# Side-chain substitutions in a minibinder against a Parcubacteria ribonuclease

The target was a ribonuclease from the Parcubacteria group, or possibly one domain of it: MRTHAPKYFVGIDEVGRGPLAGPVAVGALAATPAVVRQFRSIKESKQLSPEARERWYARISLARVDGLRFAASFVSANVIDRKGIVFAIRLALMRSLKKLKVSPNSCTVLLDGGLYAPKAYERQKTIIHGDAKKTVIAMASVVAKVLRDRKMVRLDKKYPHYGFRAHKGYGTKAHYRALKKHGFSPFHRRSFLKKYKVEP

The starting design was a 78-residue minibinder: DEDFVWDFDDIVMLFMYGGLDEDDAKAAAAEFMDDNSDLDLDKLSNKEFFALAKKYFRRYQKDGDDSYFDDFGYSDDD

In silico complex, binder last:
Amino acid sequence: MRTHAPKYFVGIDEVGRGPLAGPVAVGALAATPAVVRQFRSIKESKQLSPEARERWYARISLARVDGLRFAASFVSANVIDRKGIVFAIRLALMRSLKKLKVSPNSCTVLLDGGLYAPKAYERQKTIIHGDAKKTVIAMASVVAKVLRDRKMVRLDKKYPHYGFRAHKGYGTKAHYRALKKHGFSPFHRRSFLKKYKVEP
Amino acid sequence: DEDFVWDFDDIVMLFMYGGLDEDDAKAAAAEFMDDNSDLDLDKLSNKEFFALAKKYFRRYQKDGDDSYFDDFGYSDDD
């Protein structure tokens, strides 16, 4: 018995699990099989330059009129500290799926890494390195990355001493030097830094 | 960044996460929030919150697999 293609493929990816500061994001993108095929040349977001990611994001946004929907949801460093990173990722995932307004019965959900969707989405598959293997996951990954990077650039304007524009909150040498000199901002994930000592 | 407050749609999605269909998840979420309207759900530990939610899940799937509430990423830091 042959399986019909679903009305939508839904791709899901997280961005910002590892940073010392800023929110975690989950991107979700629903597209018809025809739209997915139009985007099959997309590369995983990590291999794209910032300019290339913005061009892909613009192309994805223009395709909304052709059976494509997307959303991203963000969970703050404060919530990460209170509830944990895995909770925060699952919360962002739930909220992004809700925003898509795609029935569980009308889609197949493809997820990156170790993510999984609510069981009510019975057709789902978690794919190790899925953003490199599945077009719809790569598309969701670009959406999440562009939008999270934009938030980190805005945060850099409010707190210019940490280098958020460059490192997006990740634990680079420059970021740790800034922490030593300036201490924590309100947007730092204190729970990720419990054992970190700032010494004079 | 967005502060977290549990809302009705979050709770519906939580019960769908455990495997309830949308109609049952809405009913369970309504019961959960109505019965616990005097609690500040945001101040419960993850362990407390998901133990409470599990009781409402079981009203709709008594023999269902509720391990998603154990695996929702809560901390044992109590």

The site on the target combined a hydrophobic patch (F87, L91, M94), basic residues (K83, R90, R95, K98) and a loop running from Y116 to Y121. All structures and binding effects described here came from computation, not experiment. Each trial was made from, and compared with, the best design so far, called the baseline.

## Trial 1: D1S/D77E

Binder D1 rested against target S76, while D77, in the loop at the opposite end, had no stable partner. D1S/D77E seemed inconsequential for predicted binding, and the baseline was kept. S1 lost the contact, and the backbone of binder D42 gained a hydrogen bond to target R82. Either the lost contact mattered little or the new one offset it.

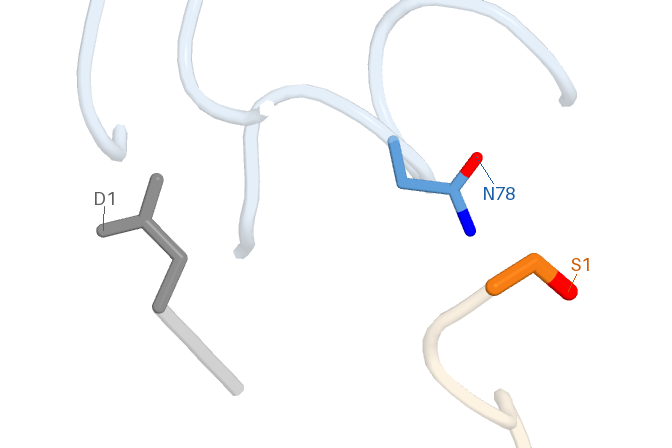
D1S near target N78, with the old binder laid onto the new pose, the old side chain gray, the new one orange and the target blue. In every panel, a dashed line is a polar contact in that particular model; the discussion ignores those that don't recur across predictions.

## Trial 2: D77Q

D77Q removed the charge from the same unpartnered binder position. The substitution was predicted to be affinity-neutral and was not kept. Q77 formed a hydrogen bond with target S191, but exposed hydrogen bonds compete with water and may add little.

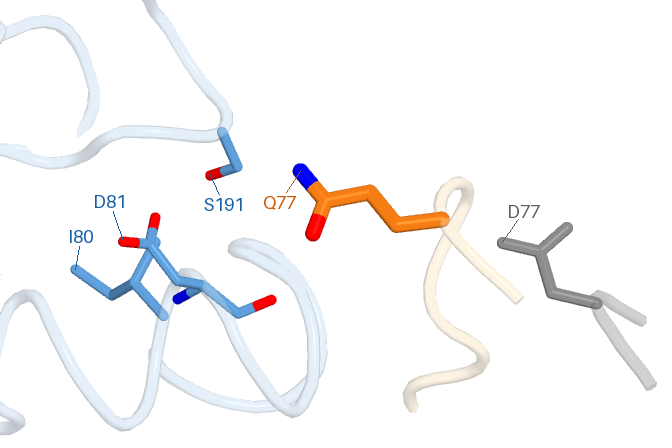
D77Q with target I80, D81 and S191, the old binder laid onto the new pose.

## Trial 3: D9I/Y68M

Binder D9, in helix 1, lay against target K98, and binder Y68, in helix 4, against target Y116. As a variant of the baseline, D9I/Y68M was a weaker binder in the prediction and was dropped. I9 still touched K98, whereas M68 held no lasting contact. Losing either the aromatic packing or the negative charge beside a lysine could have been responsible.

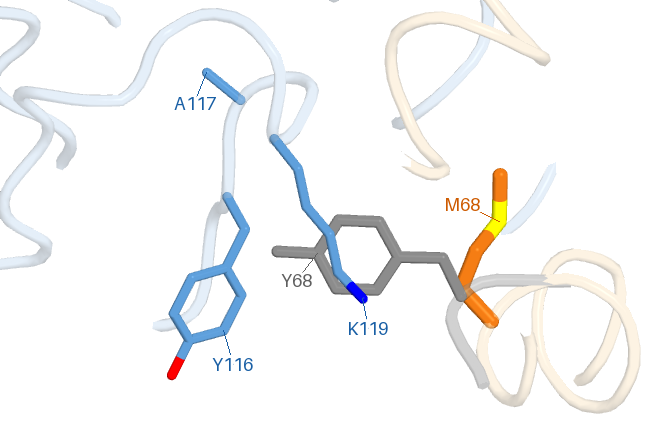
Y68M with target Y116, A117 and K119.

## Trial 4: D7R

D7R reversed the charge of a binder loop residue that had no persistent contact. Our model estimated that it boosted binding, and the variant became the baseline. R7 packed against target R95 despite their like charges. Elsewhere, binder M13 reached target L97, and binder E22 formed a salt bridge with target K98. These additions may have outweighed the repulsion, a reminder to look beyond the substituted residue.

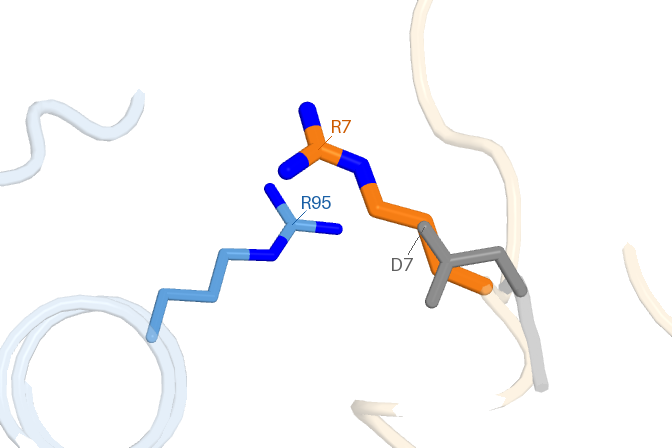
D7R beside target R95.

## Trial 5: R7V/M16W

Binder R7 leaned on target R95, while binder M16, in helix 1, touched target A120 and made backbone hydrogen bonds with K119 and A120. Once R7V/M16W was introduced, predicted binding became far weaker, and the pair was rejected.

The binder shifted on the target. V7 lost contact, W16 met target P104 without the backbone bonds, and binder Y17 left target Y116 and picked up Y121. The bulky tryptophan may have pried helix 1 from the target loop, although its effect was not isolated.

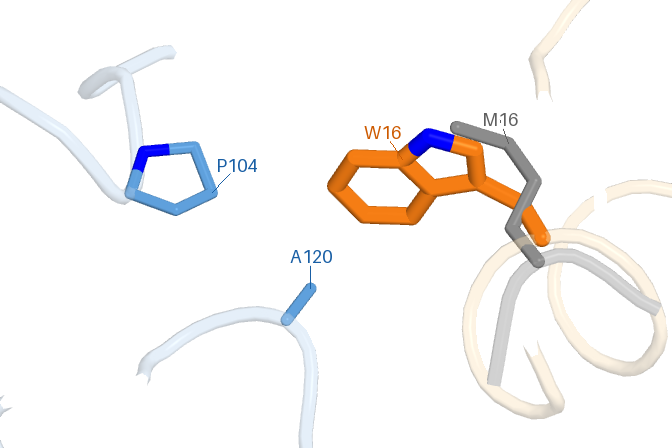
M16W with target P104 and A120, the old binder laid onto the new pose.

## Trial 6: L14D

Binder L14, in helix 1, only grazed target M94. In the L14D variant, modelled binding was far weaker than in the baseline, which was retained. The complex could not be predicted reliably. Aspartate is costly to bury and poor at forming helices, so it may have disturbed the helix that presented the neighbouring interface residues.

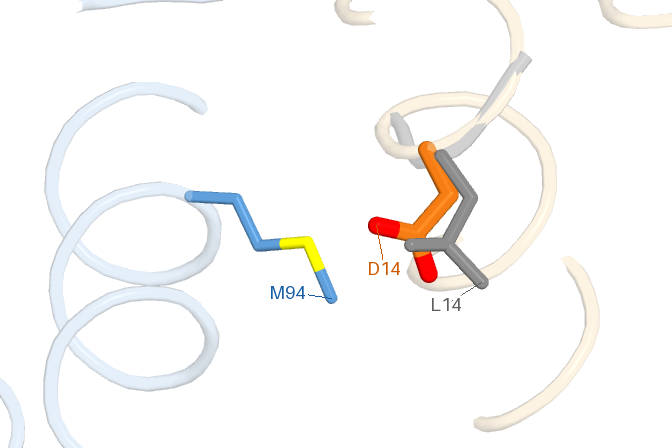
L14D near target M94, the variant laid onto the earlier design's pose.

## Trial 7: D10L

Binder D10, also in helix 1, formed a salt bridge with target R95. Placed in the baseline, D10L appeared highly unfavorable to computed binding and was discarded. No dependable binding geometry emerged. Leucine is similar to aspartate in shape but uncharged, which suggests that the charge pairing mattered.

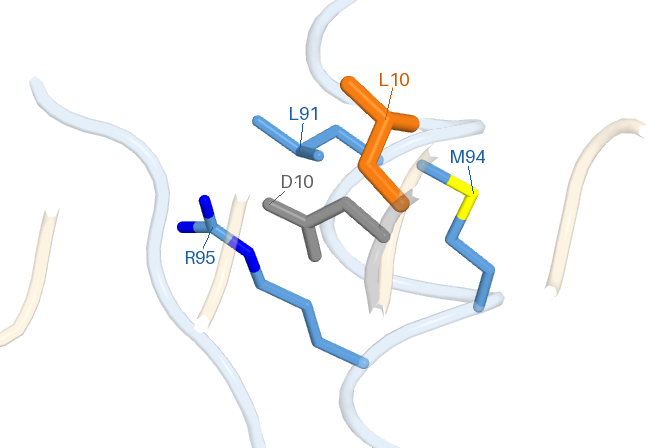
D10L with target L91, M94 and R95, the variant laid onto the earlier design's pose.

## Trial 8: D10K/F72Q

This pair replaced binder D10, the partner of target R95, and binder F72, a loop residue nestled against target F87, R90 and M94. The prediction marked D10K/F72Q as strongly affinity-reducing, so the baseline stood. The binder's placement was uncertain. Lysine probably turned an attraction into a repulsion, and glutamine would cover the hydrophobic patch poorly, but their shares could not be separated.

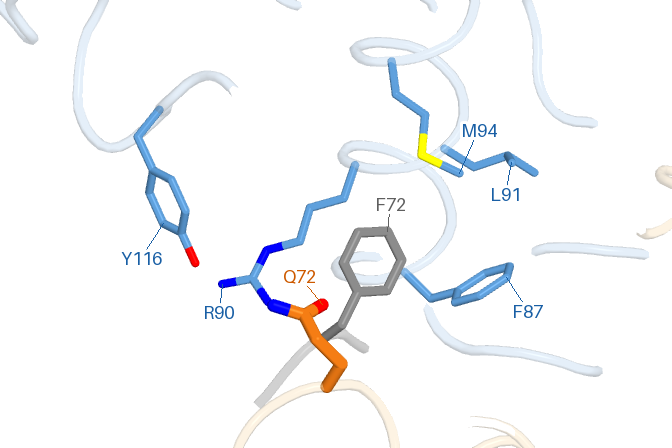
F72Q with target F87, R90, L91, M94 and Y116, the variant laid onto the earlier design's pose.

## Trial 9: Y17W/K43E

Binder Y17, in helix 1, touched target M94, Y116, A117 and P118 and hydrogen-bonded to the backbones of Y116 and K119. Binder K43 had no regular partner. Relative to the baseline, Y17W/K43E was predicted to be a stronger binder, and both substitutions were carried forward.

W17 kept the packing and the backbone bond to K119, and also reached target R90. The hydrogen bond to Y116 disappeared, as did binder Y68's contact with that residue. The larger ring plausibly filled the space between the target's helix and loop better, though E43 may also have helped by making the binder more negative toward a basic site.

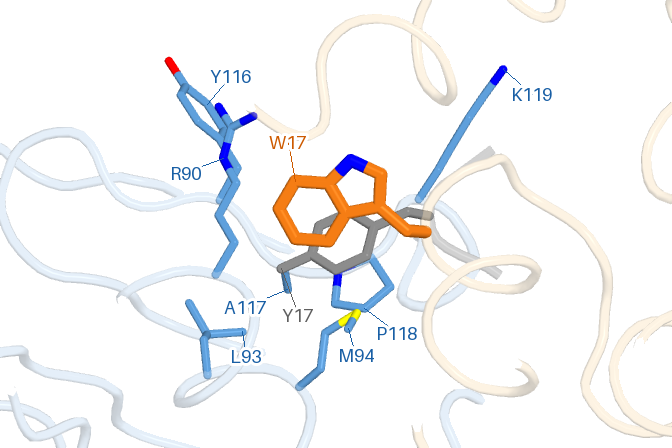
Y17W with target R90, L93, M94, Y116, A117, P118 and K119.

## Trial 10: N46R/F72E

Binder N46, in helix 3, hydrogen-bonded to target K83 and touched F87, while binder F72 covered target F87, R90 and M94. Our model estimated that N46R/F72E greatly diminished binding, and it was set aside. With no trustworthy complex, the new contacts were unknown. Arginine near a lysine and glutamate against a hydrophobic patch were both plausible causes.

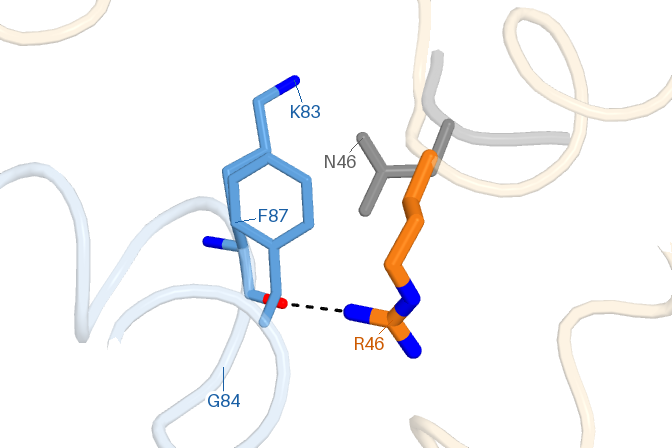
N46R with target K83, G84 and F87.

## Trial 11: R7D/M16R

Binder R7 contacted target R95, and binder M16 held the target loop at K119 and A120. With R7D/M16R introduced, the design became a much weaker binder in the model and was not kept. Neither new residue had a stable contact, and binder W17 lost target R90, Y116 and A117 while gaining L97. As in trial 5, a loosened hold on the loop was a likely cause, but position 7 had again changed too.

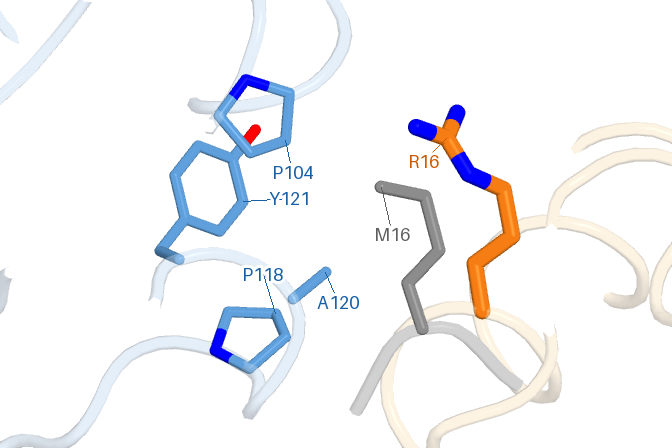
M16R with target P104, P118, A120 and Y121.

## Trial 12: R7D/K26E

Here binder R7, next to target R95, was changed along with binder K26, a helix 2 residue without a lasting contact. In the R7D/K26E variant, computed binding was about as strong as in the baseline, which stayed.

D7 let go of R95, and E26 brushed target K98. Binder F4 gained contact with R95, while binder N46 lost target F87. R7 was apparently dispensable or compensated for in this setting, which points toward M16R as the larger problem in trial 11.

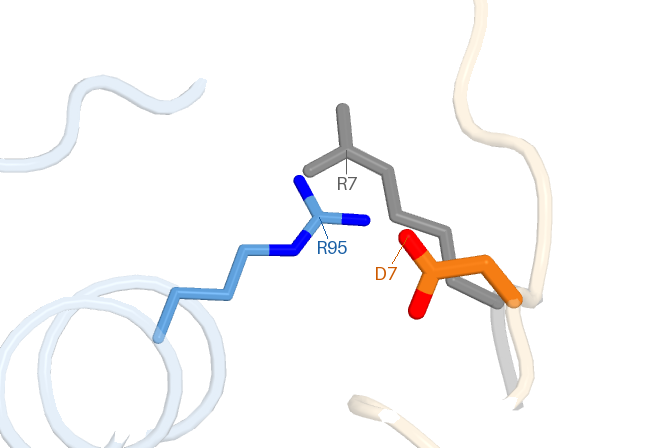
R7D beside target R95.

## Trial 13: V5K/Q61D

Binder V5 hydrogen-bonded to target R95 through its backbone, and binder Q61 had no consistent partner. V5K/Q61D seemed to make little difference to predicted binding and was not adopted. K5 preserved the bond, D61 remained unengaged, and binder W17 lost contact with target Y116. Position 5 probably tolerated the change because its bond did not involve the side chain.

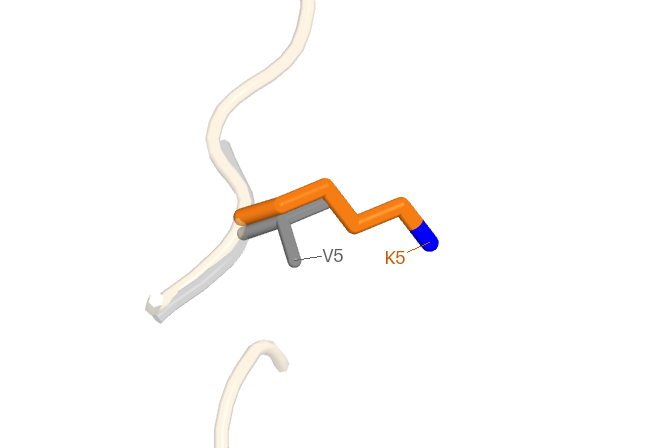
V5K, with no target residue close enough to be drawn.

## Trial 14: M13F

Binder M13, in helix 1, fitted against target M94, L97 and K98. M13F was computed to be sharply affinity-reducing, so methionine stayed. F13 retained only M94. Binder M16 also lost its backbone bonds to target K119 and A120, and binder R7 its packing against target R95. The rigid ring apparently could not fit where flexible methionine had, despite both being hydrophobic.

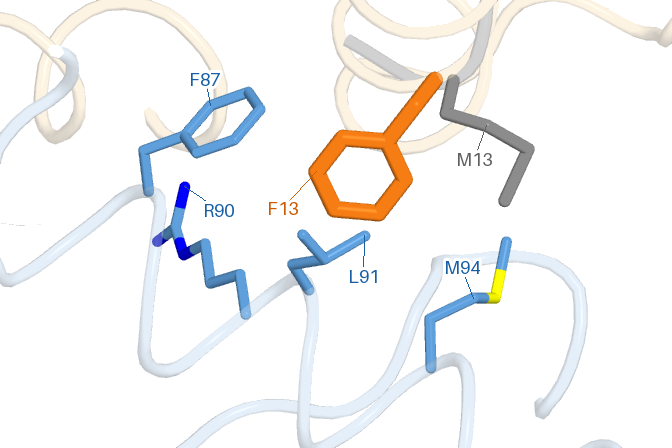
M13F with target F87, R90, L91 and M94, the old binder laid onto the new pose.

## Trial 15: M13F/S75A

The same substitution was paired with one at binder S75, a loop residue hydrogen-bonded to the backbone of target K83. As a variant of the baseline, M13F/S75A was predicted to bind far more weakly and was rejected.

F13 touched target M94 and K98 but not L97, and A75 scarcely reached K83. Binder D9 gained a salt bridge to K98 and binder N46 packed against K83, yet the binder again lost its M16 backbone bonds and R7 packing. The recurrence supported a poor fit for phenylalanine.

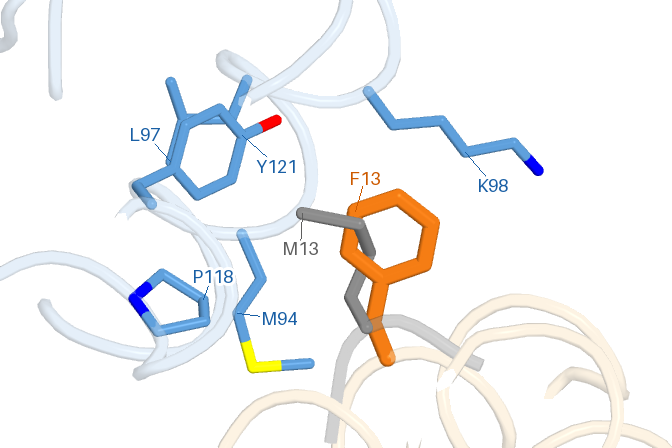
M13F with target M94, L97, K98, P118 and Y121.

## Trial 16: R7D/W17Q

Binder R7 lay against target R95, and binder W17 spanned target R90, M94 and the loop from Y116 to K119. Our model estimated that R7D/W17Q severely diminished binding, and the baseline was unchanged. The binder could not be placed with confidence. Because R7D had been tolerated in trial 12, losing the broad aromatic surface of W17 was the likelier cause.

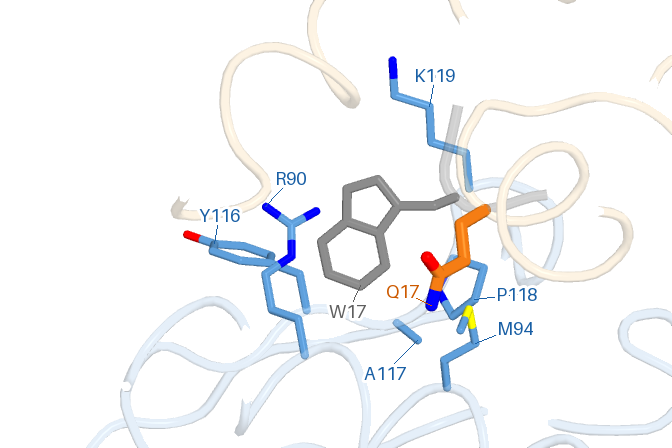
W17Q with target R90, M94, Y116, A117, P118 and K119.

## Trial 17: R58K/D71N

Binder R58, in helix 3, had no stable contact, while binder D71, in helix 4, made a backbone hydrogen bond to target R90. Once R58K/D71N was introduced, the design became a tighter binder by prediction, and both substitutions were kept. K58 remained unengaged and N71 made the same backbone bond, while binder D10 gained packing against target R95. These small differences did not clearly explain the gain, and neither substitution was tested alone.

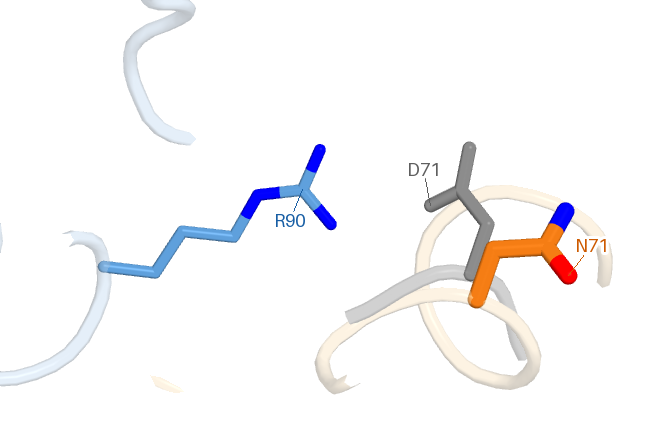
D71N beside target R90.

## The combined design: D7R/Y17W/K43E/R58K/D71N

The best design overall had a confidently modelled interface and far better predicted binding than the start: DEDFVWRFDDIVMLFMWGGLDEDDAKAAAAEFMDDNSDLDLDELSNKEFFALAKKYFKRYQKDGDDSYFDNFGYSDDD

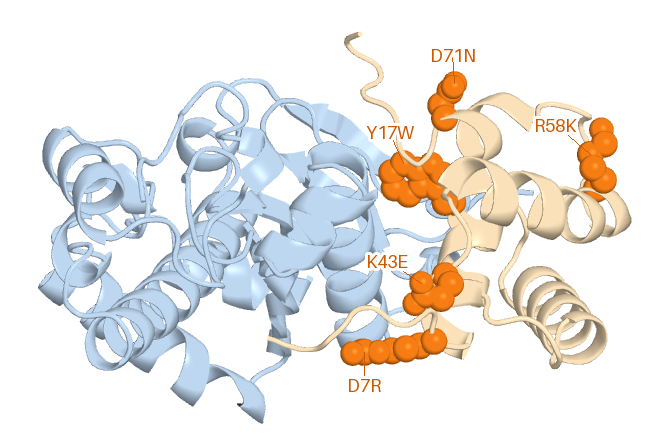
The whole final complex, with the target pale blue, the binder pale orange and side chains that differ from the start as orange spheres.

## What this target wants from a binder

The predictions favored an interface built around binder helix 1: aspartate at position 10 to pair with target R95, flexible methionine at 13 against target M94 and L97, methionine at 16 with its backbone bonded to the target loop, and a large aromatic at 17 between that loop and M94. Binder F4, W6, F50 and F72 covered target F87, although only F72 was varied, and never alone.

Around this core, binder E22 paired with target K98, and binder D63 and D65 with target K119. Charge alone was an incomplete guide, since arginine at binder position 7 improved predicted binding beside a target arginine. The changes tried at binder positions 1, 5, 61 and 77 mattered little.

The predictions argued against removing the binder's acid at 10, or placing phenylalanine at 13 or aspartate at 14. On the less direct evidence of paired substitutions, they also disfavored tryptophan or arginine at 16 and polar replacements for the rings at 17 and 72.